# Nanobody design against a Psychrobacillus ComGF family competence protein

Target sequence: MVLIMWSLYTTEKKVTDPQEVEWGLFIQYVEAYLNNVDSIMVQKSQPGIRFIKEGEEFDVEYASNVIRKQKNRLGNEPLLLNVQALKVSMEGQNITFFVTFFNGQQKEHTMYVTYSK

Starting nanobody, numbered sequentially along the chain: QVQLVESGGGLVQAGGSLRLSCAASGYIPNIYYYGWFRQAPGKEREGVAAMTEILGLTLYADSVKGRFTISRDKGKNTVYLQMDSLKPEDTATYYCAALPSDGGGSYSYQWGQGTQVTVSS

All structures and binding outcomes here are computed predictions, and none comes from an assay.

Step 1. Mutant Y33F+T52R+L59F; predicted target binding greatly enhanced. In the binder's CDR2, Arg52 kept threonine's contact with target Leu25 and added hydrogen bonds to the backbone of target Pro78 and Leu79. Phe59 extended leucine's contact with target Leu25 to Val15 and Val21, a nonpolar patch suited to a ring. In CDR1, Phe33 kept target Pro18 and Val21 but lost Glu22 and Leu25. No replacement could be credited alone, and all three entered the incumbent, the best design so far.

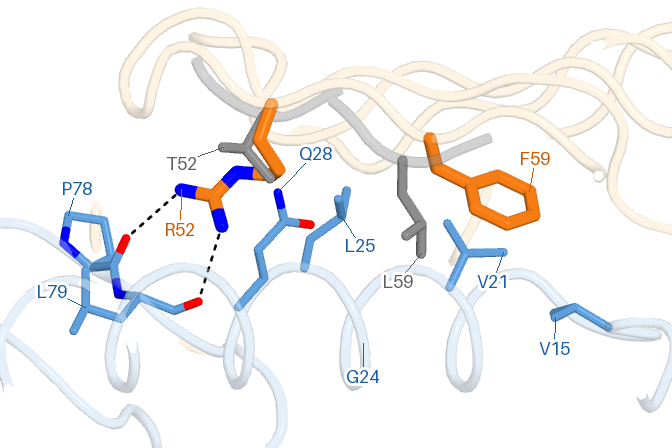
L59F and T52R near target Val21, Leu25, Pro78 and Leu79, with old side chains gray, new ones orange and target residues blue. Here and below, any dashes link polar atoms that lie close in one sampled model; only those that persist from model to model count as bonds in the text.

Step 2. Y32F+S101K+Y107F left the predicted hold on the target about as it was. CDR1 Phe32 gave up tyrosine's hydrogen bonds to target Glu22 and the Leu79 backbone but gained contact with target Pro78 and Leu80. In CDR3, Lys101 reached target Pro78 and Leu81, while Phe107 added packing against Leu81 and Asn82. New packing may have offset the lost bonds. The incumbent stayed.

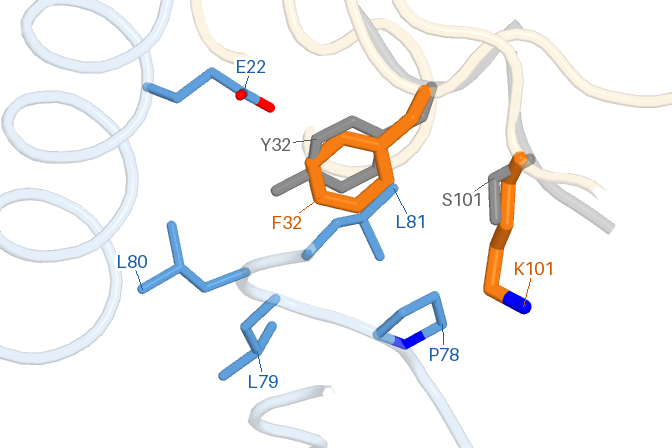
Y32F and S101K beside target Glu22 and Pro78 through Leu81.

Step 3. Relative to the incumbent, Y32V+L55H+L57W made the modelled interaction much weaker. Binder Tyr32 had spanned target Glu22, Leu79 and Leu81, whereas the short valine reached only Leu81. In CDR2, His55 hydrogen-bonded to target Tyr29 and Glu77, and Trp57 traded target Leu25 for Gln28 and Ala32. These gains apparently could not make up for the missing ring and a lost salt bridge between binder Glu46 and target Lys14.

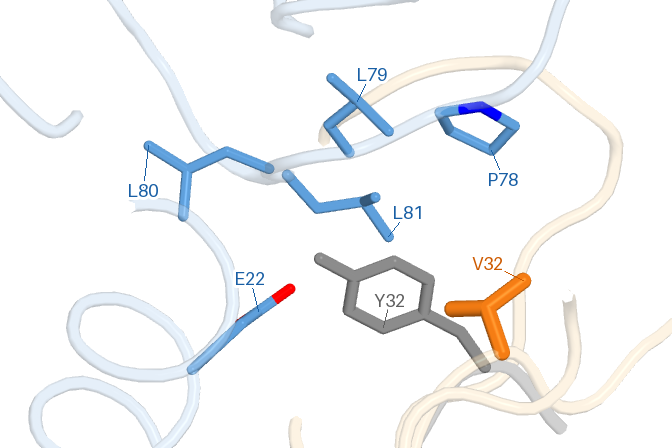
Y32V with target Glu22, Leu79 and Leu81.

Step 4. The Y32I+F59I variant showed reduced predicted binding and was dropped. Binder Ile32 touched target Pro78 and Leu81 but lost Glu22 and Leu79. Binder Ile59 kept target Leu25 and exchanged Val15 and Val21 for Trp6. Both sites remained hydrophobic, suggesting that the reach and flat shape of a ring mattered at one or both.

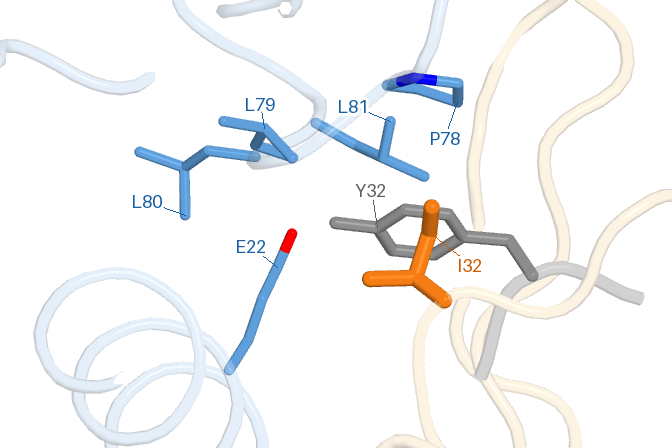
Y32I with target Glu22, Pro78, Leu79 and Leu81.

Step 5. Mutant N30S+Y32F+L57P; computed target binding enhanced. Binder Phe32 lacked tyrosine's hydrogen bonds but covered the same target residues plus Pro78. In CDR2, Pro57 added target Gln28 to leucine's contacts with Leu25 and Tyr29, and may have stiffened the loop. CDR1 position 30 made no steady contact before or after. Y32F had also appeared in the neutral step 2, so it could not simply be given the credit. All three were carried forward.

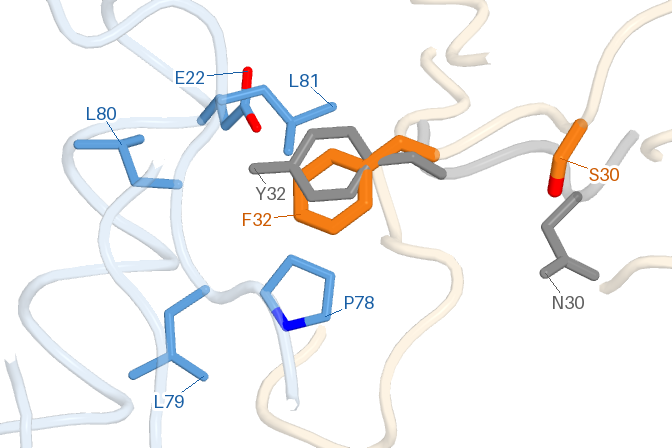
Y32F and N30S, with target Glu22 and Pro78 through Leu81.

Step 6. P100A+G104S+Y107W left the predicted hold much looser than the incumbent's. CDR3 positions 100 and 104 stayed clear of the target, and Trp107 kept its backbone bond to target Asn82 while adding contact with Leu81. Binder Arg52 shifted from target Leu25 and Leu79 to Glu77 and Pro78. Removing a proline and a glycine may have reshaped CDR3, though the contacts gave no clear cause.

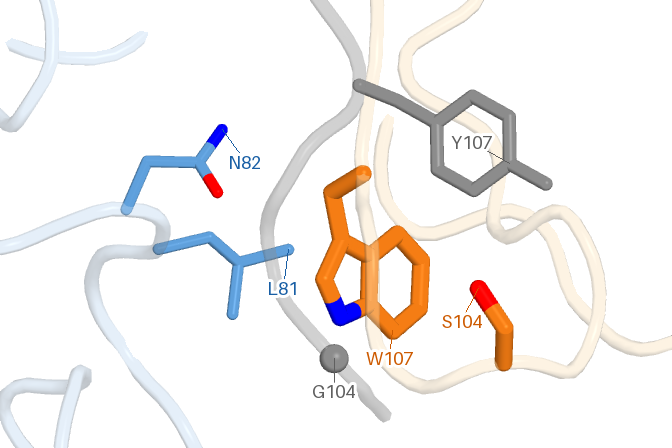
Y107W and G104S, with target Leu81 and Asn82.

Step 7. Relative to the incumbent, Y34W+L55R made the predicted interaction stronger. CDR1 position 34 had no steady target contact as either residue, and CDR2 Arg55 only grazed target Tyr29, as leucine had. The contacts did not explain the gain. Both replacements joined the incumbent.

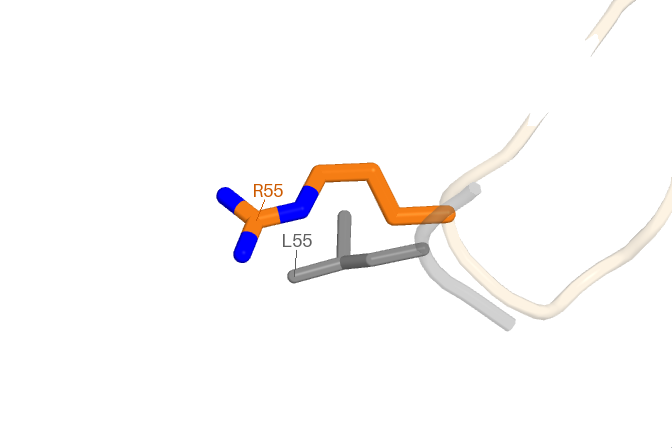
L55R, with no target residue near enough to be drawn.

Step 8. The P57R+T58R+G105S variant showed reduced modelled binding. Binder Pro57 had rested against Leu25, Gln28 and Tyr29 on the target's helix, whereas Arg57 merely brushed the first two. Binder positions 58 and 105 remained marginal. A long, charged side chain probably fitted this uncharged patch less well than the compact proline, and the incumbent stayed.

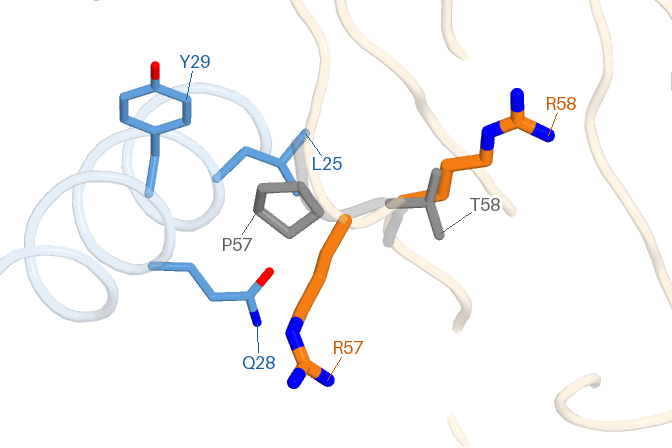
P57R and T58R beside target Leu25, Gln28 and Tyr29.

Step 9. Mutant F32K+R52W+G104T; predicted target binding greatly diminished. Binder Lys32 kept only target Leu81 of the ring's partners. Trp52 lost arginine's bond to the target Leu79 backbone and spread across Glu22, Leu25 and Leu79 through Leu81, partly over the surface Phe32 had covered. Thr104, like glycine, made no steady contact. Bulk supplied from CDR2 seemed no substitute for the CDR1 ring.

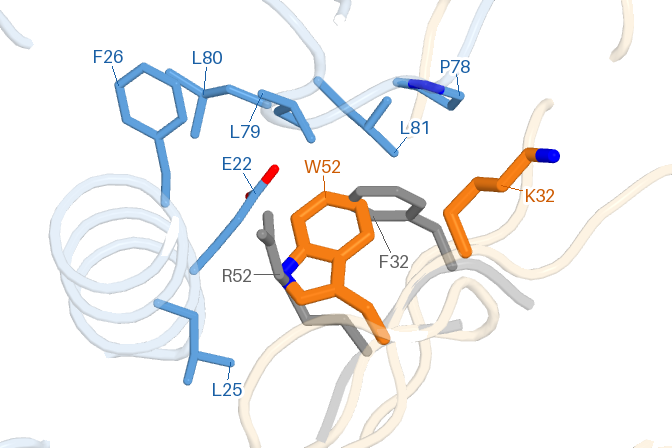
R52W and F32K with target Glu22, Leu25, Leu79 and Leu81.

Step 10. F59I+L99S+Y107H left the computed hold much looser. Binder Ile59 again abandoned target Val21 for Trp6. In CDR3, Ser99 all but lost leucine's packing against target Leu81, and His107 lacked the backbone bond to target Asn82. Several contacts thinned together, so the cost could not be apportioned.

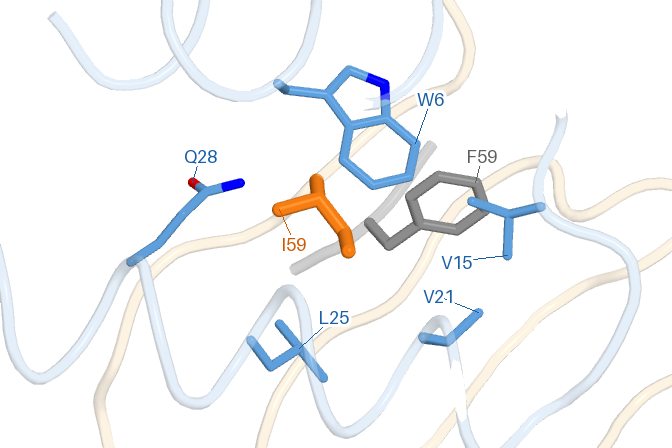
F59I with target Trp6, Val21 and Leu25.

Step 11. Relative to the incumbent, R52T+S106A made the predicted interaction neither clearly stronger nor weaker. Binder Thr52 only skimmed target Leu25, giving up arginine's packing against Leu25 and Phe26 and its bond to the Leu79 backbone. Ala106, like serine, scarcely met target Asn82. Unless alanine compensated, Arg52 mattered less in this background than its contacts implied. The incumbent was retained.

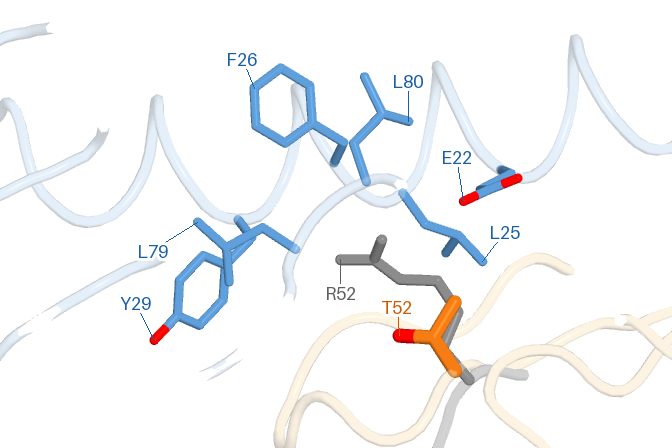
R52T with target Leu25, Phe26 and Leu79.

Step 12. The R52L+R55F+Y109I variant showed greatly reduced predicted binding. It could not be placed reliably on the target, so its contacts were unknown. The replacements stripped two charges from CDR2 and removed CDR3 Tyr109, which had lain against target Pro18 and Gln19 and hydrogen-bonded to Glu22. Given the tolerance at position 52 in step 11, losing the tyrosine was one plausible cause.

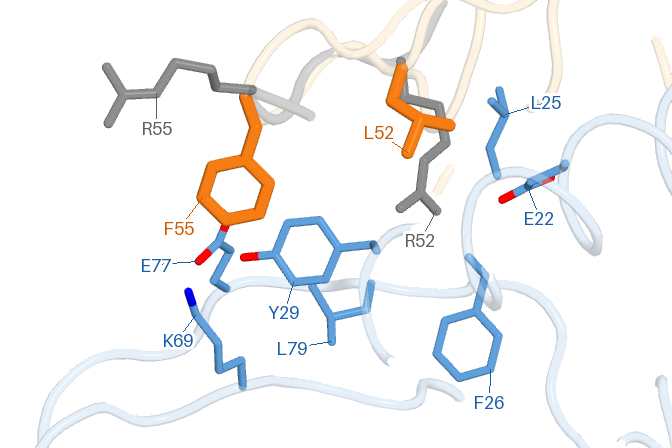
R52L and R55F, laid onto the earlier design's pose, with target Leu25, Phe26, Tyr29 and Leu79.

Step 13. Mutant F33M+Y109S; modelled target binding greatly diminished. Binder Met33 kept target Glu22 but left Pro18 and Val21 for Leu25, and Ser109 made no steady contact. Binder Arg45 also lost its bond to the target Thr16 backbone. Both original rings had touched target Pro18, and since proline packs well against aromatic faces, their joint removal probably undermined this region.

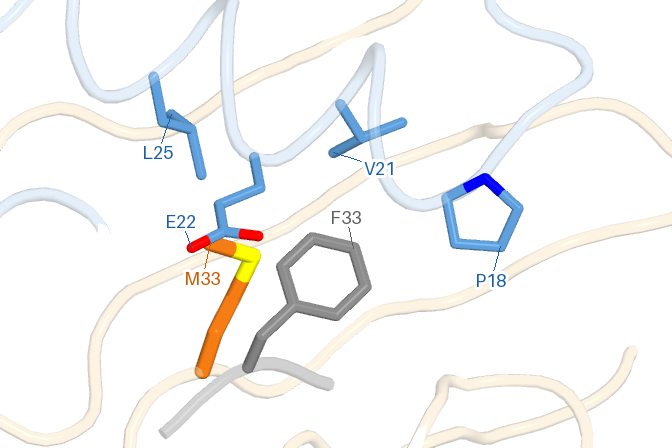
F33M with target Pro18, Val21, Glu22 and Leu25.

Step 14. F59M+G104M+Y109H left the predicted hold much looser, and no dependable binding orientation emerged. Binder Phe59 had covered target Val21 and Leu25, while Gly104 had made no steady contact. Histidine kept a ring at 109 but may have been too short to bridge target Pro18 and Glu22 as tyrosine did. Without new contacts to inspect, this remained conjecture.

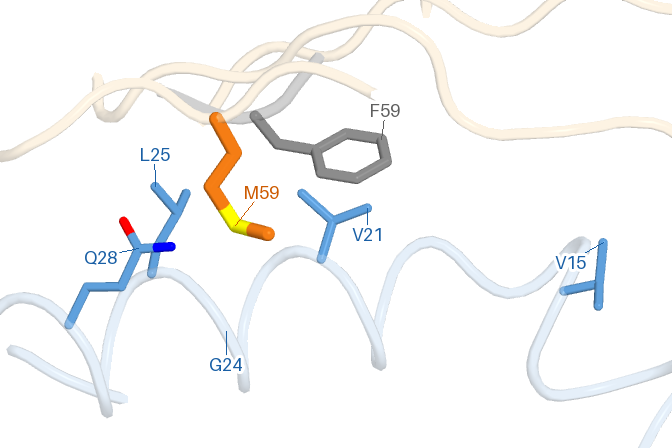
F59M with target Val15, Val21 and Leu25.

Step 15. Relative to the incumbent, F32G+Y107F+Y109S made the computed interaction much weaker, and the binder shifted on the target. Gly32 retained only a faint touch on target Leu81. Binder Phe107 now lay against target Gln19, Asn82, Phe102 and Asn103, while Ser109 met Pro18 and bonded to Asp17 instead of Glu22. The new contacts apparently did not repay the loss of two rings.

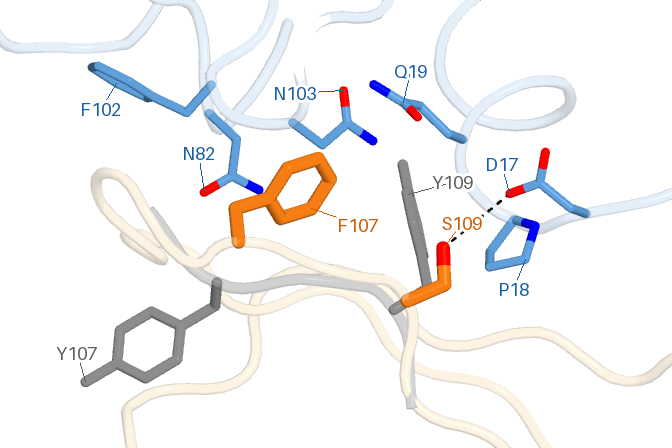
Y107F and Y109S, with the old binder laid onto the new pose, near target Asp17, Pro18, Gln19, Asn82 and Phe102.

Step 16. The R52S+I54T variant showed reduced predicted binding. Binder Ser52 lost arginine's contacts apart from a slight touch on target Leu25. CDR2 Thr54 kept target Glu77 but lost isoleucine's packing against Tyr29 and Leu79. Because a small residue at 52 had been tolerated in step 11, the lost hydrophobic contact at 54 was the likelier cause.

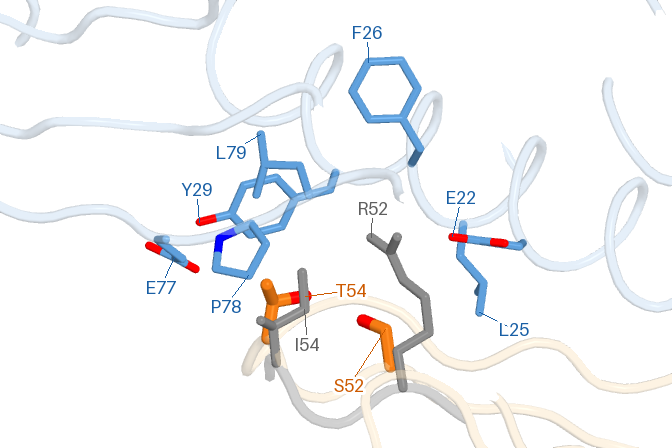
I54T and R52S with target Leu25, Tyr29, Glu77 and Leu79.

Step 17. Mutant R52N+G104H+Y107E; predicted target binding greatly diminished. Binder Asn52 hardly reached the target, and Phe59 lost target Leu25. Glu107 kept the backbone bond to target Asn82, and His104 gained one to target Asn65. The contacts did not account well for so large a drop. Glutamate may have been unwelcome near the target's acidic residues, or CDR3 may have needed Gly104.

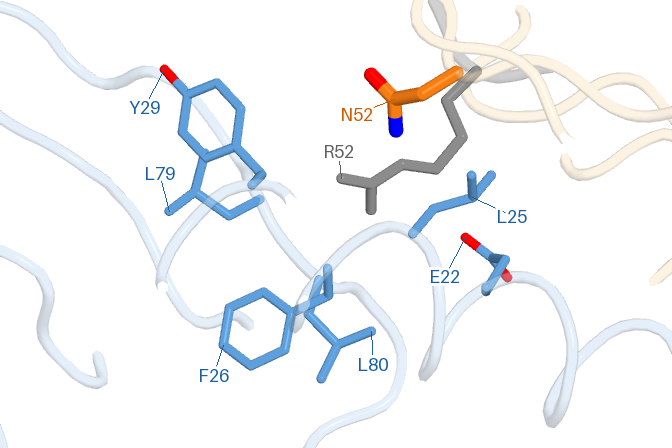
R52N with target Leu25, Phe26 and Leu79.

Step 18. R52T+P57L+F59L left the modelled hold much looser and displaced the binder. These replacements restored three starting CDR2 residues. Thr52 kept only target Leu25, Leu57 kept only Tyr29, and Leu59 traded Val21 for Trp6 and Gly24 while staying on Leu25. Binder Ile54 lost its packing, although Arg55 bonded to target Tyr29. Set against step 11, this pointed to Pro57, Phe59 or both as supports for the loop's position.

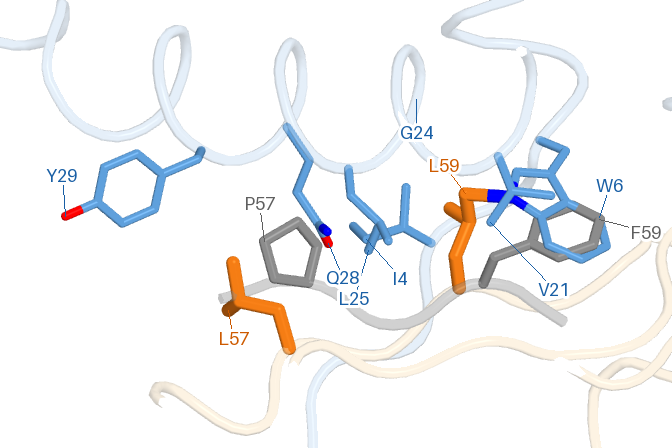
F59L and P57L with target Trp6, Val21, Leu25, Gln28 and Tyr29.

Step 19. Relative to the incumbent, F33L+Y109F made the predicted interaction weaker. Binder Leu33 lost target Pro18 and Val21, keeping only Glu22. Phe109 stayed on target Pro18 but lost Gln19 and, lacking a hydroxyl, the bond to Glu22. The drop was smaller than in step 13, consistent with some value in keeping a six-membered ring at 109. The incumbent stayed.

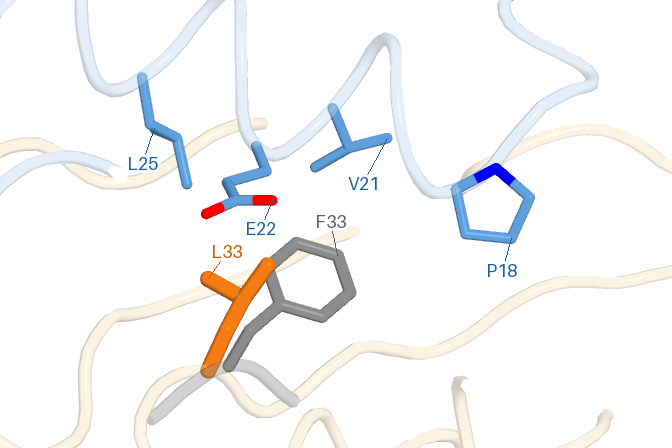
F33L with target Pro18, Val21, Glu22 and Leu25.

The best design overall came from step 7 and carried N30S+Y32F+Y33F+Y34W+T52R+L55R+L57P+L59F. It was predicted to bind far better than the starting nanobody, with a confidently modelled interface.

Final sequence: QVQLVESGGGLVQAGGSLRLSCAASGYIPSIFFWGWFRQAPGKEREGVAAMREIRGPTFYADSVKGRFTISRDKGKNTVYLQMDSLKPEDTATYYCAALPSDGGGSYSYQWGQGTQVTVSS

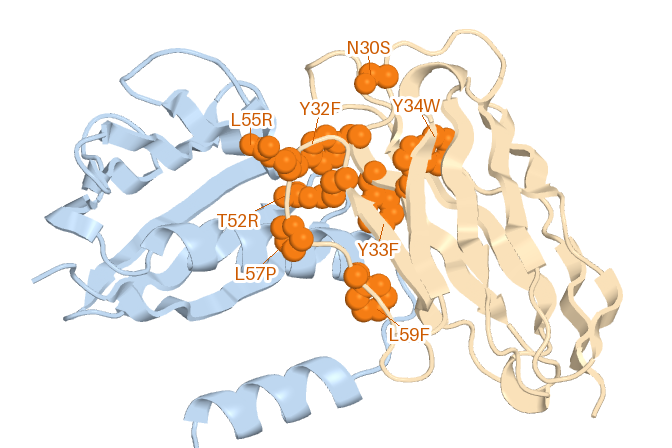
The final complex, with the target pale blue, the binder pale orange and side chains that differ from the start as orange spheres.

The predictions favored aromatic coverage of the target's helical face and neighboring strand, although no replacement was tested alone. Binder position 32 did best with phenylalanine or tyrosine spanning target Glu22, Leu79 and Leu81. Phe33 suited target Pro18 and Val21, and Phe59 suited Val21 and Leu25. Tyr109 combined packing against target Pro18 with a hydrogen bond to Glu22, and every variant that replaced it lost ground.

Around these rings, the models favored compact Pro57 against the target helix and hydrophobic Ile54 and Leu99 against target Leu79 and Leu81, respectively. Arg52 reached the target backbone, but threonine was tolerated there in one variant. The binder's framework completed the interface, with Phe37 and Trp111 on target Pro18, and Arg45 and Gly47 bonded to the backbone of target Thr16 and Val15.

The predictions argued against nonaromatic side chains at binder positions 32, 33 and 59, and against small polar ones at 54 and 99. They also suggested caution with Gly104, which made no steady contact but was replaced only in variants that fared much worse. Extra contacts at the edges did not rescue designs that had lost the central rings.